The starting design was an antibody Fv, modelled against a mostly helical face of a DUF3861 family protein from Flavobacteriales. Every structure and binding effect here is a computed prediction, presumably a reasonable guess, and none was measured.

The target sequence was: MGKKSNKYKLSLELIELIRPDNSEYLPIVIEFDNHDNIFKIIERMKKRNRFKTEQQSVEFAIGLKLFSEVMLKNKDNPLFE

The starting design was: VH: EVQLEQSGAELMKPGASVKISCKATGYDNISNLMEWIKQRPGHSLEWIGEIIILVGSTYYNEKVKGKVTFTADASSNTAYMQLSSLTSEDSAVYYCAREDVDNYYWGQGTTLTVSS VL: DIELTQSPATLSVTPGDSVSLSCRASQSVEDWLHWYQQKSHESPRLLIKYATTRASGIPSRFSGSGSGTDFTLSINSVETEDFGVYFCQQTGSKVITFGGGTKLDIK

Numbering runs sequentially along each chain, not by an antibody scheme. I'll mark binder residues VH or VL; unmarked residues belong to the target.

VH Glu35, VH Glu50 and VH Glu99 formed salt bridges with a basic cluster on the target: Arg44, Arg48 and Arg50. Nearby, VH Ile52 and VH Leu54 covered a hydrophobic patch of Phe60, Leu64, Phe67 and Met71, while CDR-H1 hydrogen-bonded to Asp36, Lys65 and Ser68. VL Trp32 lay against Glu43, Arg44 and Lys47, and VL Glu30 paired with Lys47. This design began as the running best, and each step was built on, and compared with, the running best of the moment.

The first step was VH Leu54Lys. Against the target, this form was predicted to perform worse than the running best. The leucine, in CDR-H2, had nestled among Leu64, Phe67, Ser68 and Met71. The variant could not be placed reliably, so I can only infer that a charged amine suited this greasy surface poorly. The leucine stayed.

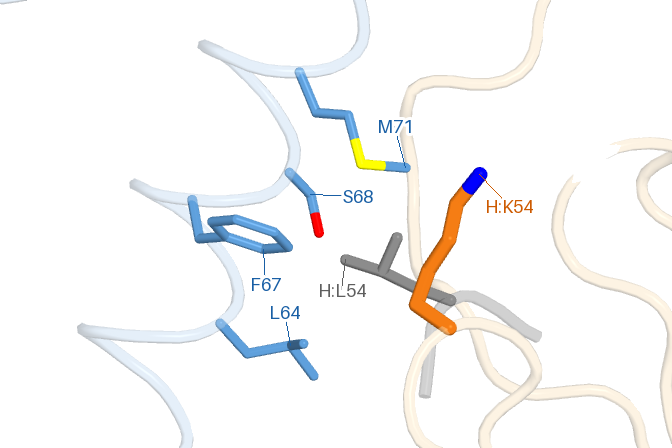
VH Leu54Lys is shown with the old side chain in gray, the new in orange, and target Leu64, Phe67, Ser68 and Met71 in blue. Throughout, dashed lines are the polar contacts of just the one model drawn; some don't hold up in repeat predictions, and the text doesn't count them.

Next came VH Asn29Ser + VH Ser31Thr + VH Glu50Gln. The predicted complex was far looser than with the running best, and the set was dropped. The two CDR-H1 residues had supplied hydrogen bonds to Asp36, Lys65 and Ser68, and VH Glu50 had bridged Arg48 and Arg50. Neutralizing that glutamate was a plausible cause, but with three replacements and no dependable structure, I couldn't assign the blame.

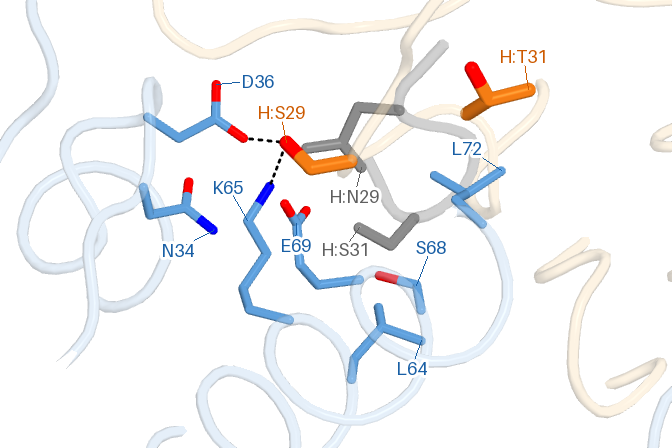
VH Asn29Ser + VH Ser31Thr appear with target Asp36, Leu64, Lys65 and Ser68.

Then came VL Thr91Ile, in CDR-L3. The way I read the prediction, it was a non-event for binding. The threonine had only grazed Lys47 and Arg48, whereas the larger, nonpolar isoleucine rested against Arg44. That contact apparently brought no net benefit, and the threonine was kept.

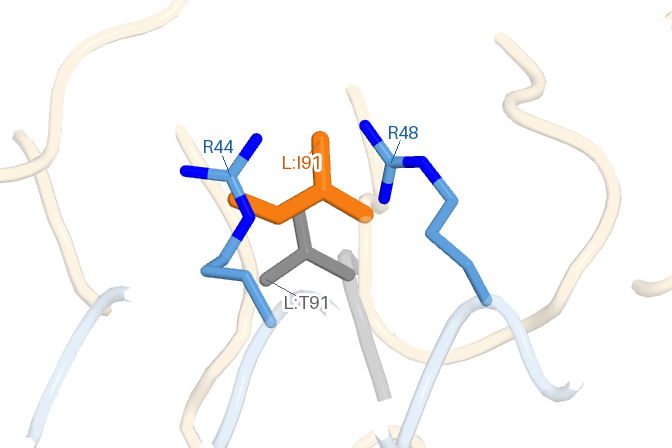
VL Thr91Ile appears with target Arg44 and Arg48.

The fourth step was VH Asn29Phe + VH Leu54Ile + VL Tyr50Val. This form was computed to do worse than the running best. Phenylalanine could not reproduce the asparagine's side-chain hydrogen bonds, isoleucine moved a branch point at the hydrophobic patch, and valine replaced a ring that had leaned on Lys40. Any of these might have mattered; no trustworthy pose emerged to settle it, and none was retained.

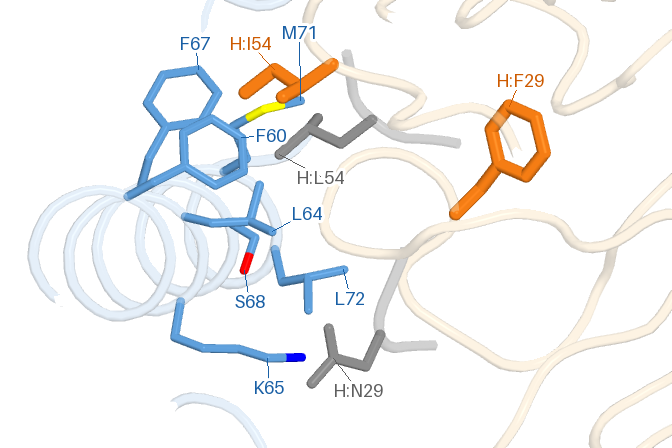
VH Leu54Ile + VH Asn29Phe appear with target Leu64, Lys65, Phe67 and Met71.

With VH Thr58Ile + VH Glu99Arg + VH Tyr104Phe, the complex was expected to be much looser than with the running best. VH Thr58 had made no lasting contact and VH Tyr104 had only brushed Arg44, but VH Glu99, in CDR-H3, had formed a salt bridge with that arginine. The variant's placement was uncertain, though I suspected repulsion from a positive charge set beside the basic cluster. The combination was discarded.

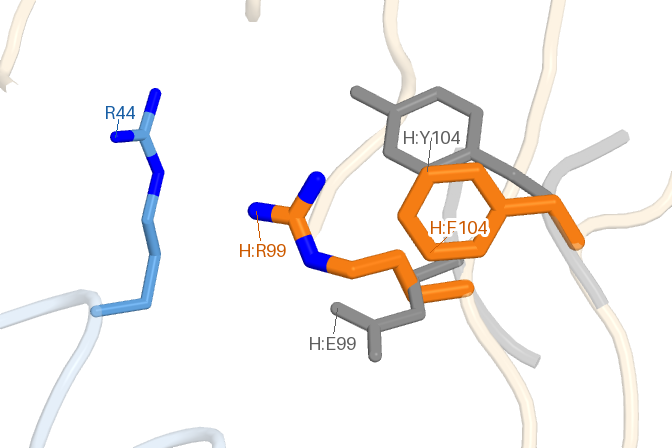
VH Glu99Arg + VH Tyr104Phe appear with target Arg44.

The sixth step changed CDR-H2 with VH Glu50Thr + VH Ile52Glu + VH Leu54Phe. As I saw it, this was a large predicted loss for binding. It removed the acid serving Arg48 and Arg50, put a charge where isoleucine had covered Phe60 and Leu64, and swapped the leucine for a bulkier ring. Lost charge pairing and the cost of burying a carboxylate were both plausible, but no reliable structure was available. The running best stood.

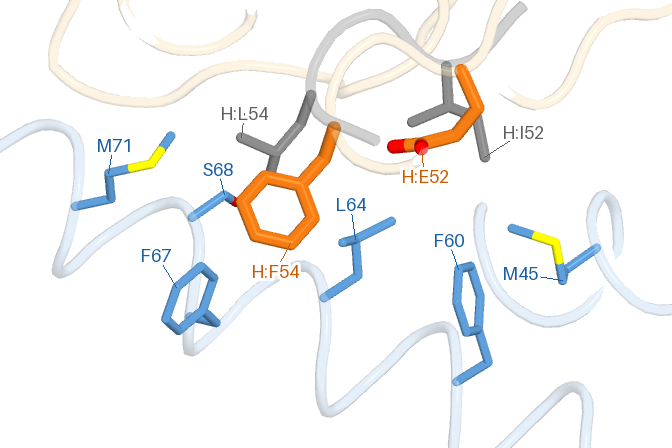
VH Leu54Phe + VH Ile52Glu appear with target Phe60, Leu64, Phe67 and Met71.

Next was VH Asp28Glu + VH Asn29Pro + VH Tyr104Ser. Against the target, this form was modelled on a par with the running best. The longer glutamate reached Leu72, while proline gave up the hydrogen bonds to Asp36 and Lys65. Serine lost the faint touch on Arg44, and VH Val101 left His35. Either gains offset losses or those hydrogen bonds were worth little. Nothing was carried forward.

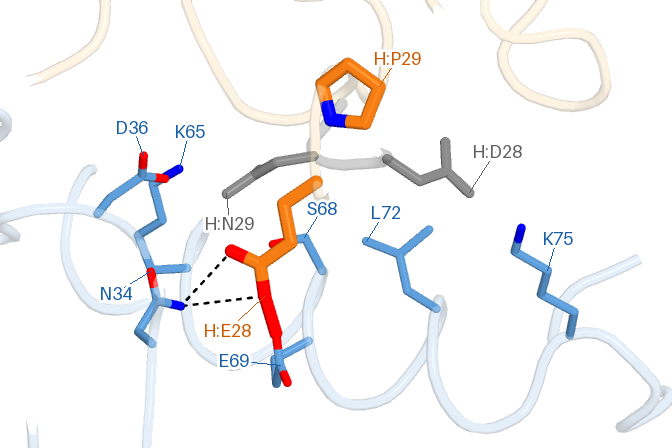
VH Asn29Pro + VH Asp28Glu appear with target Asp36, Lys65 and Leu72.

The eighth step was VH Asn29Asp alone. Its complex was predicted to be tighter than with the running best. Aspartate is nearly the same shape as asparagine, but its charge turned the hydrogen bond with Lys65 into a salt bridge, which presumably outweighed sitting near the like-charged Asp36. Elsewhere, VH Glu99 settled against Arg44 and gained a salt bridge to Arg48, and VH Val101 shifted from His35 to Lys40. This became the running best.

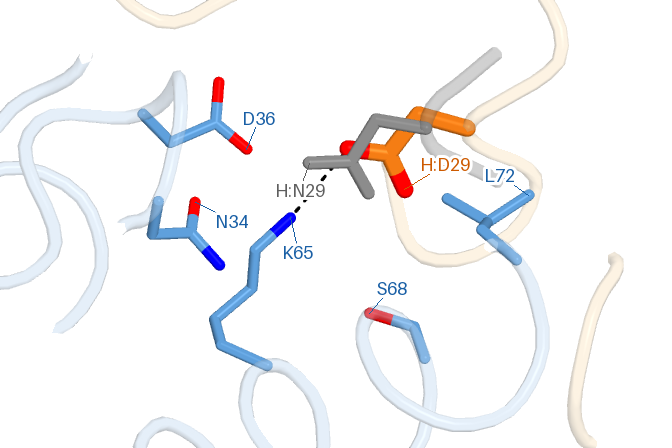
VH Asn29Asp appears with target Asp36, Lys65, Ser68 and Leu72.

Then came VL Ser93Gln, in CDR-L3. To my eye, the prediction showed a loss for binding. Both residues merely skimmed Lys47 and Arg48, so the local contacts didn't explain it. Farther away, VH Glu99 lost its close fit against Arg44, and VH Val101 came off Lys40 and Ile41. Perhaps the longer side chain nudged the whole binder. The serine stayed.

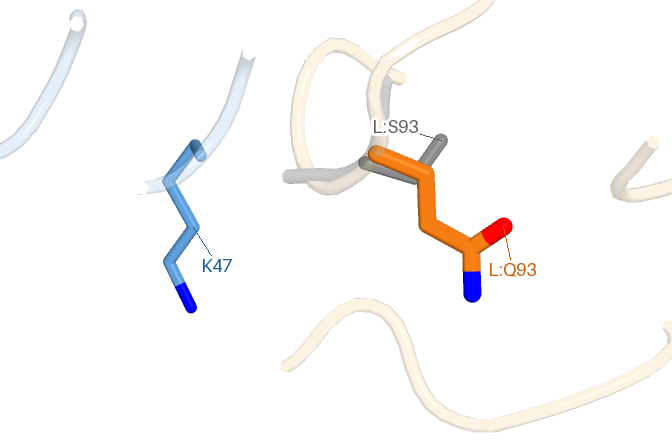
VL Ser93Gln appears with target Lys47.

The tenth step was VL Glu30Asp, in CDR-L1. This form was expected to perform about as well as the running best. Although one methylene shorter, the acid still made its salt bridge with Lys47, suggesting that either length would serve. The running best was unchanged.

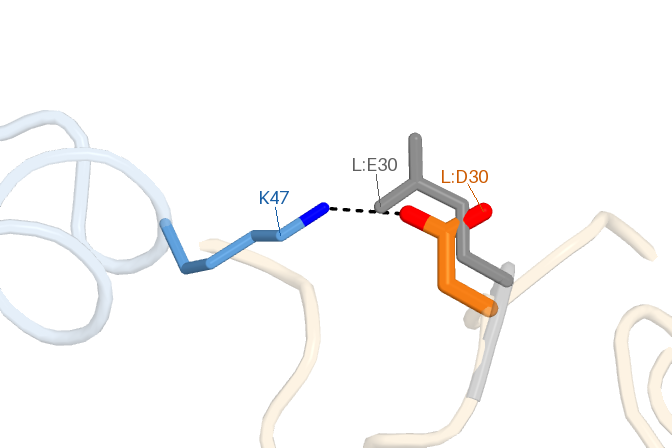
VL Glu30Asp appears with target Lys47.

With VL Ala55Ser, in CDR-L2, the modelled complex was likely no different in strength from the running best. Neither residue held a contact with the target, so the added hydroxyl had no partner there. VH Val101 picked up Asn37 and VH Glu99 lost its bridge to Arg48, with no evident net effect. The alanine remained.

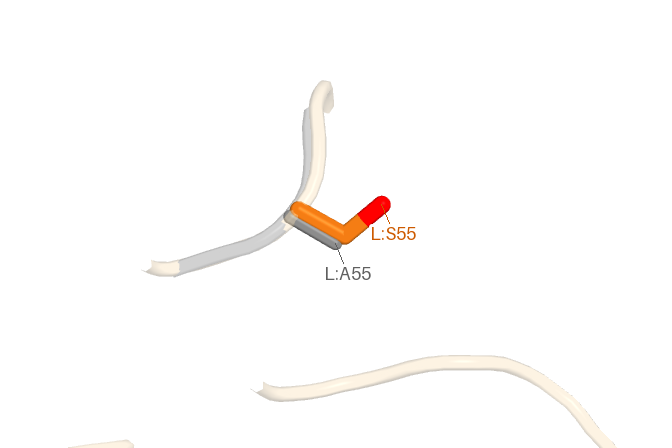
VL Ala55Ser is shown with no target residue near enough to draw.

The twelfth step combined VH Thr58Ile + VH Tyr104Phe + VL Glu30Asp. The way I saw it, this was a computed gain for binding, and it became the running best. Neither VH position engaged the target before or after, and the aspartate kept Lys47 while coming near the like-charged Glu43. VL Thr91 gained a backbone hydrogen bond with Arg48, VH Asp100 no longer sat near the acidic Asp36, and VH Asn32 lost its hydrogen bond to Lys65.

Those shifts didn't single out any one replacement. But notice that both VH replacements had accompanied VH Glu99Arg in the fifth step, which strengthened the case against that charge reversal.

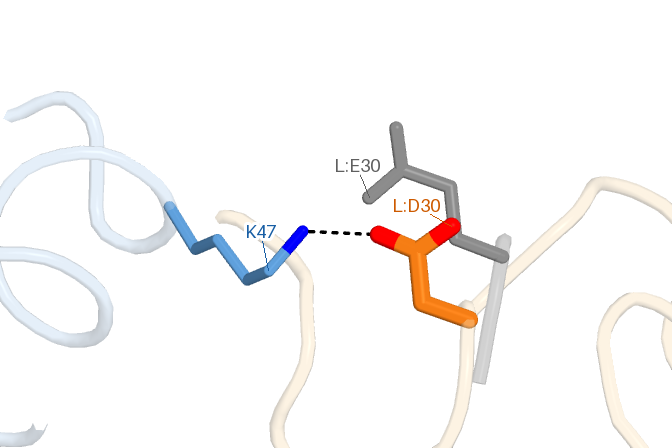
VL Glu30Asp, from this combination, appears with target Lys47.

Next came VH Ile30Thr + VH Gly56Asn + VH Asp100Glu. Against the target, this form was predicted to outperform the running best. Threonine touched Met71 more lightly than isoleucine had, VH position 56 stayed out of contact, and either acid at VH position 100 only grazed Arg44. Meanwhile, VH Val55 came to rest on Leu64, and VH Tyr27 let go of His35. Covering Leu64 may have helped, but the contacts offered no clear explanation. All three were carried forward.

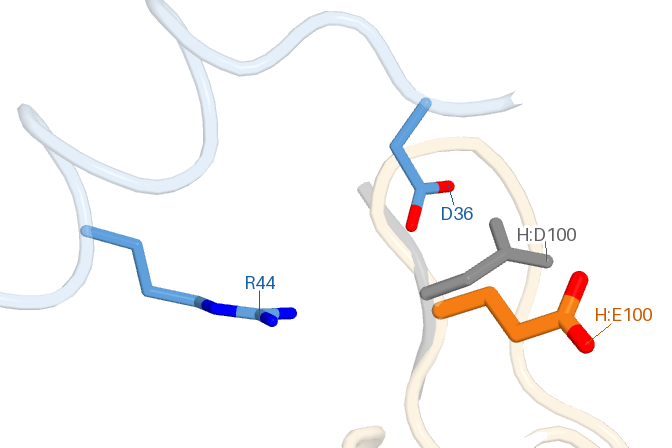
VH Asp100Glu appears with target Asp36 and Arg44.

The fourteenth step was VL Ser93Gly. The predicted complex was about as tight as with the running best. Glycine skimmed Lys47 and Arg48 just as serine had. Together with the glutamine result, this suggested a position that tolerated small residues and had little use for the hydroxyl. The serine was kept.

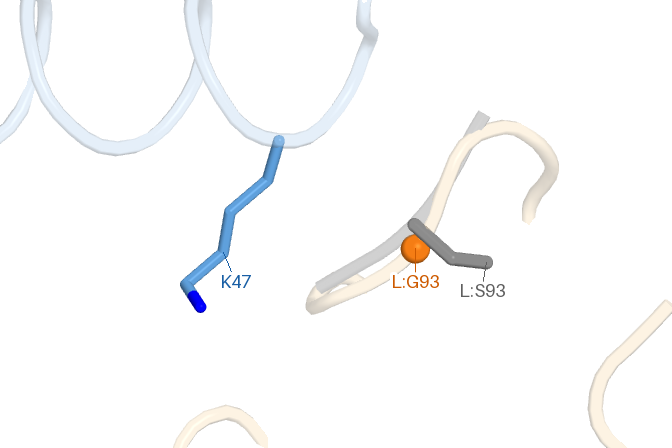
VL Ser93Gly appears with target Lys47.

Then came VH Asp29Glu + VL Asp30Tyr + VL Tyr50Phe. I read this as a large loss in predicted binding. VH Asp29 had by then fitted against His35 and Leu72, hydrogen-bonding to His35 and pairing with Lys65, and a longer acid may have fitted badly. Tyrosine removed the charge facing Lys47, while VL Tyr50 had scarcely reached Lys40. Without a credible pose I couldn't separate the effects, and the set was dropped.

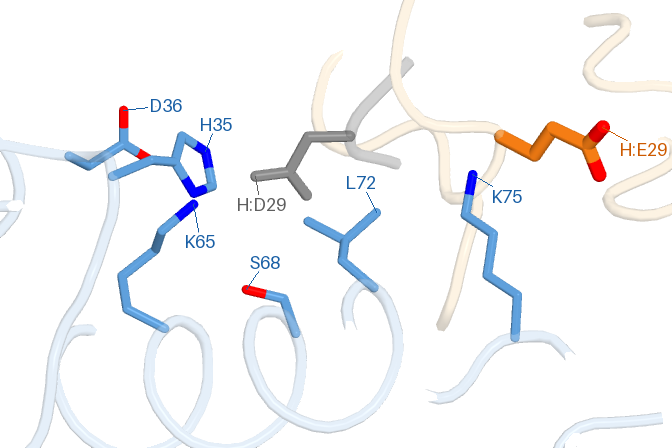
VH Asp29Glu, laid onto the earlier design's pose, appears with target His35, Asp36, Lys65 and Leu72.

The sixteenth step was VH Leu54Arg + VH Val101Trp + VL Trp32Gln. This form was computed to perform far worse than the running best. Arginine still lay against Phe67 and Met71, but lost Ser68 and brought charge to the hydrophobic patch. The new tryptophan met Asn37 instead of Lys40 and Ile41. Glutamine only brushed Arg44 and Lys47, where the old indole had covered both and hydrogen-bonded to Glu43. Among other shifts, VH Asp29 lost its hydrogen bond to His35, and VH Val55 left Leu64. Each replacement could have contributed, and none was kept.

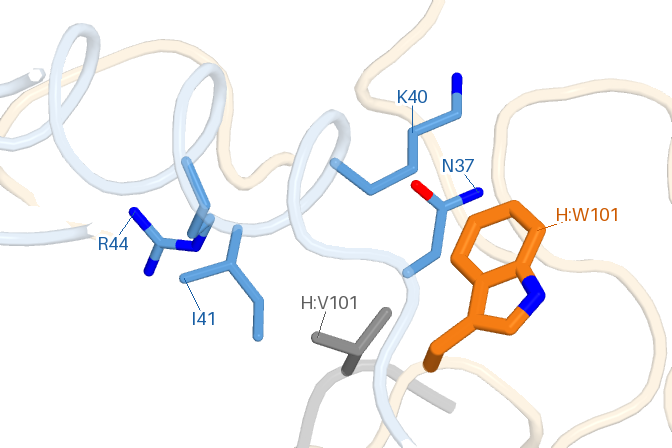
VH Val101Trp appears with target Asn37, Lys40, Ile41 and Arg44.

The overall best was therefore the design from the thirteenth step, predicted to bind far better than the start, with a confidently modelled interface. It carried VH Asn29Asp + VH Ile30Thr + VH Gly56Asn + VH Thr58Ile + VH Asp100Glu + VH Tyr104Phe + VL Glu30Asp.

Its sequence was: VH: EVQLEQSGAELMKPGASVKISCKATGYDDTSNLMEWIKQRPGHSLEWIGEIIILVNSIYYNEKVKGKVTFTADASSNTAYMQLSSLTSEDSAVYYCAREEVDNFYWGQGTTLTVSS VL: DIELTQSPATLSVTPGDSVSLSCRASQSVDDWLHWYQQKSHESPRLLIKYATTRASGIPSRFSGSGSGTDFTLSINSVETEDFGVYFCQQTGSKVITFGGGTKLDIK

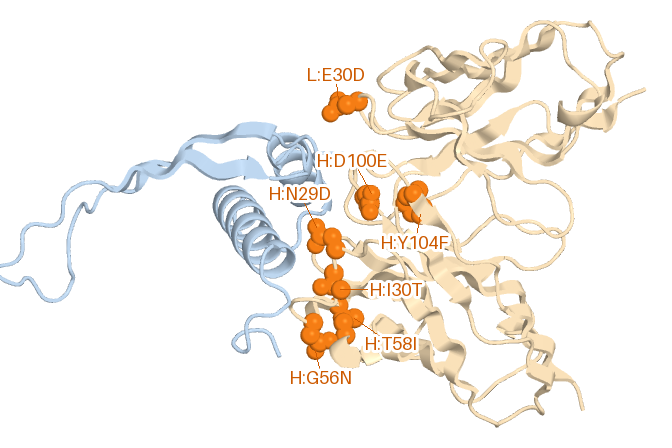
The whole final complex shows the target in pale blue, the binder in pale orange, and side chains differing from the start as orange spheres.

So what did this target want from a binder? The predictions favored acids facing its basic residues: VH Glu35, VH Glu50 and VH Glu99 at the arginine cluster, either acid at VL position 30 for Lys47, and aspartate at VH position 29 for Lys65, the only replacement that brought a gain when tried alone. They favored aliphatic side chains at VH positions 52, 54 and 55 over the hydrophobic patch. The best model also kept VH Ser31 bonded to Lys65 and Ser68, a compact VH Val101 on Lys40 and Ile41, the broad ring of VL Trp32 along the helix, and CDR-L3 against Lys47, Arg48 and Arg50.

The predictions argued against charge on the hydrophobic patch and a longer side chain at VL position 93. Less directly, since the evidence came from combinations, they also argued against neutralizing or reversing the paired acids, or giving up VL Trp32.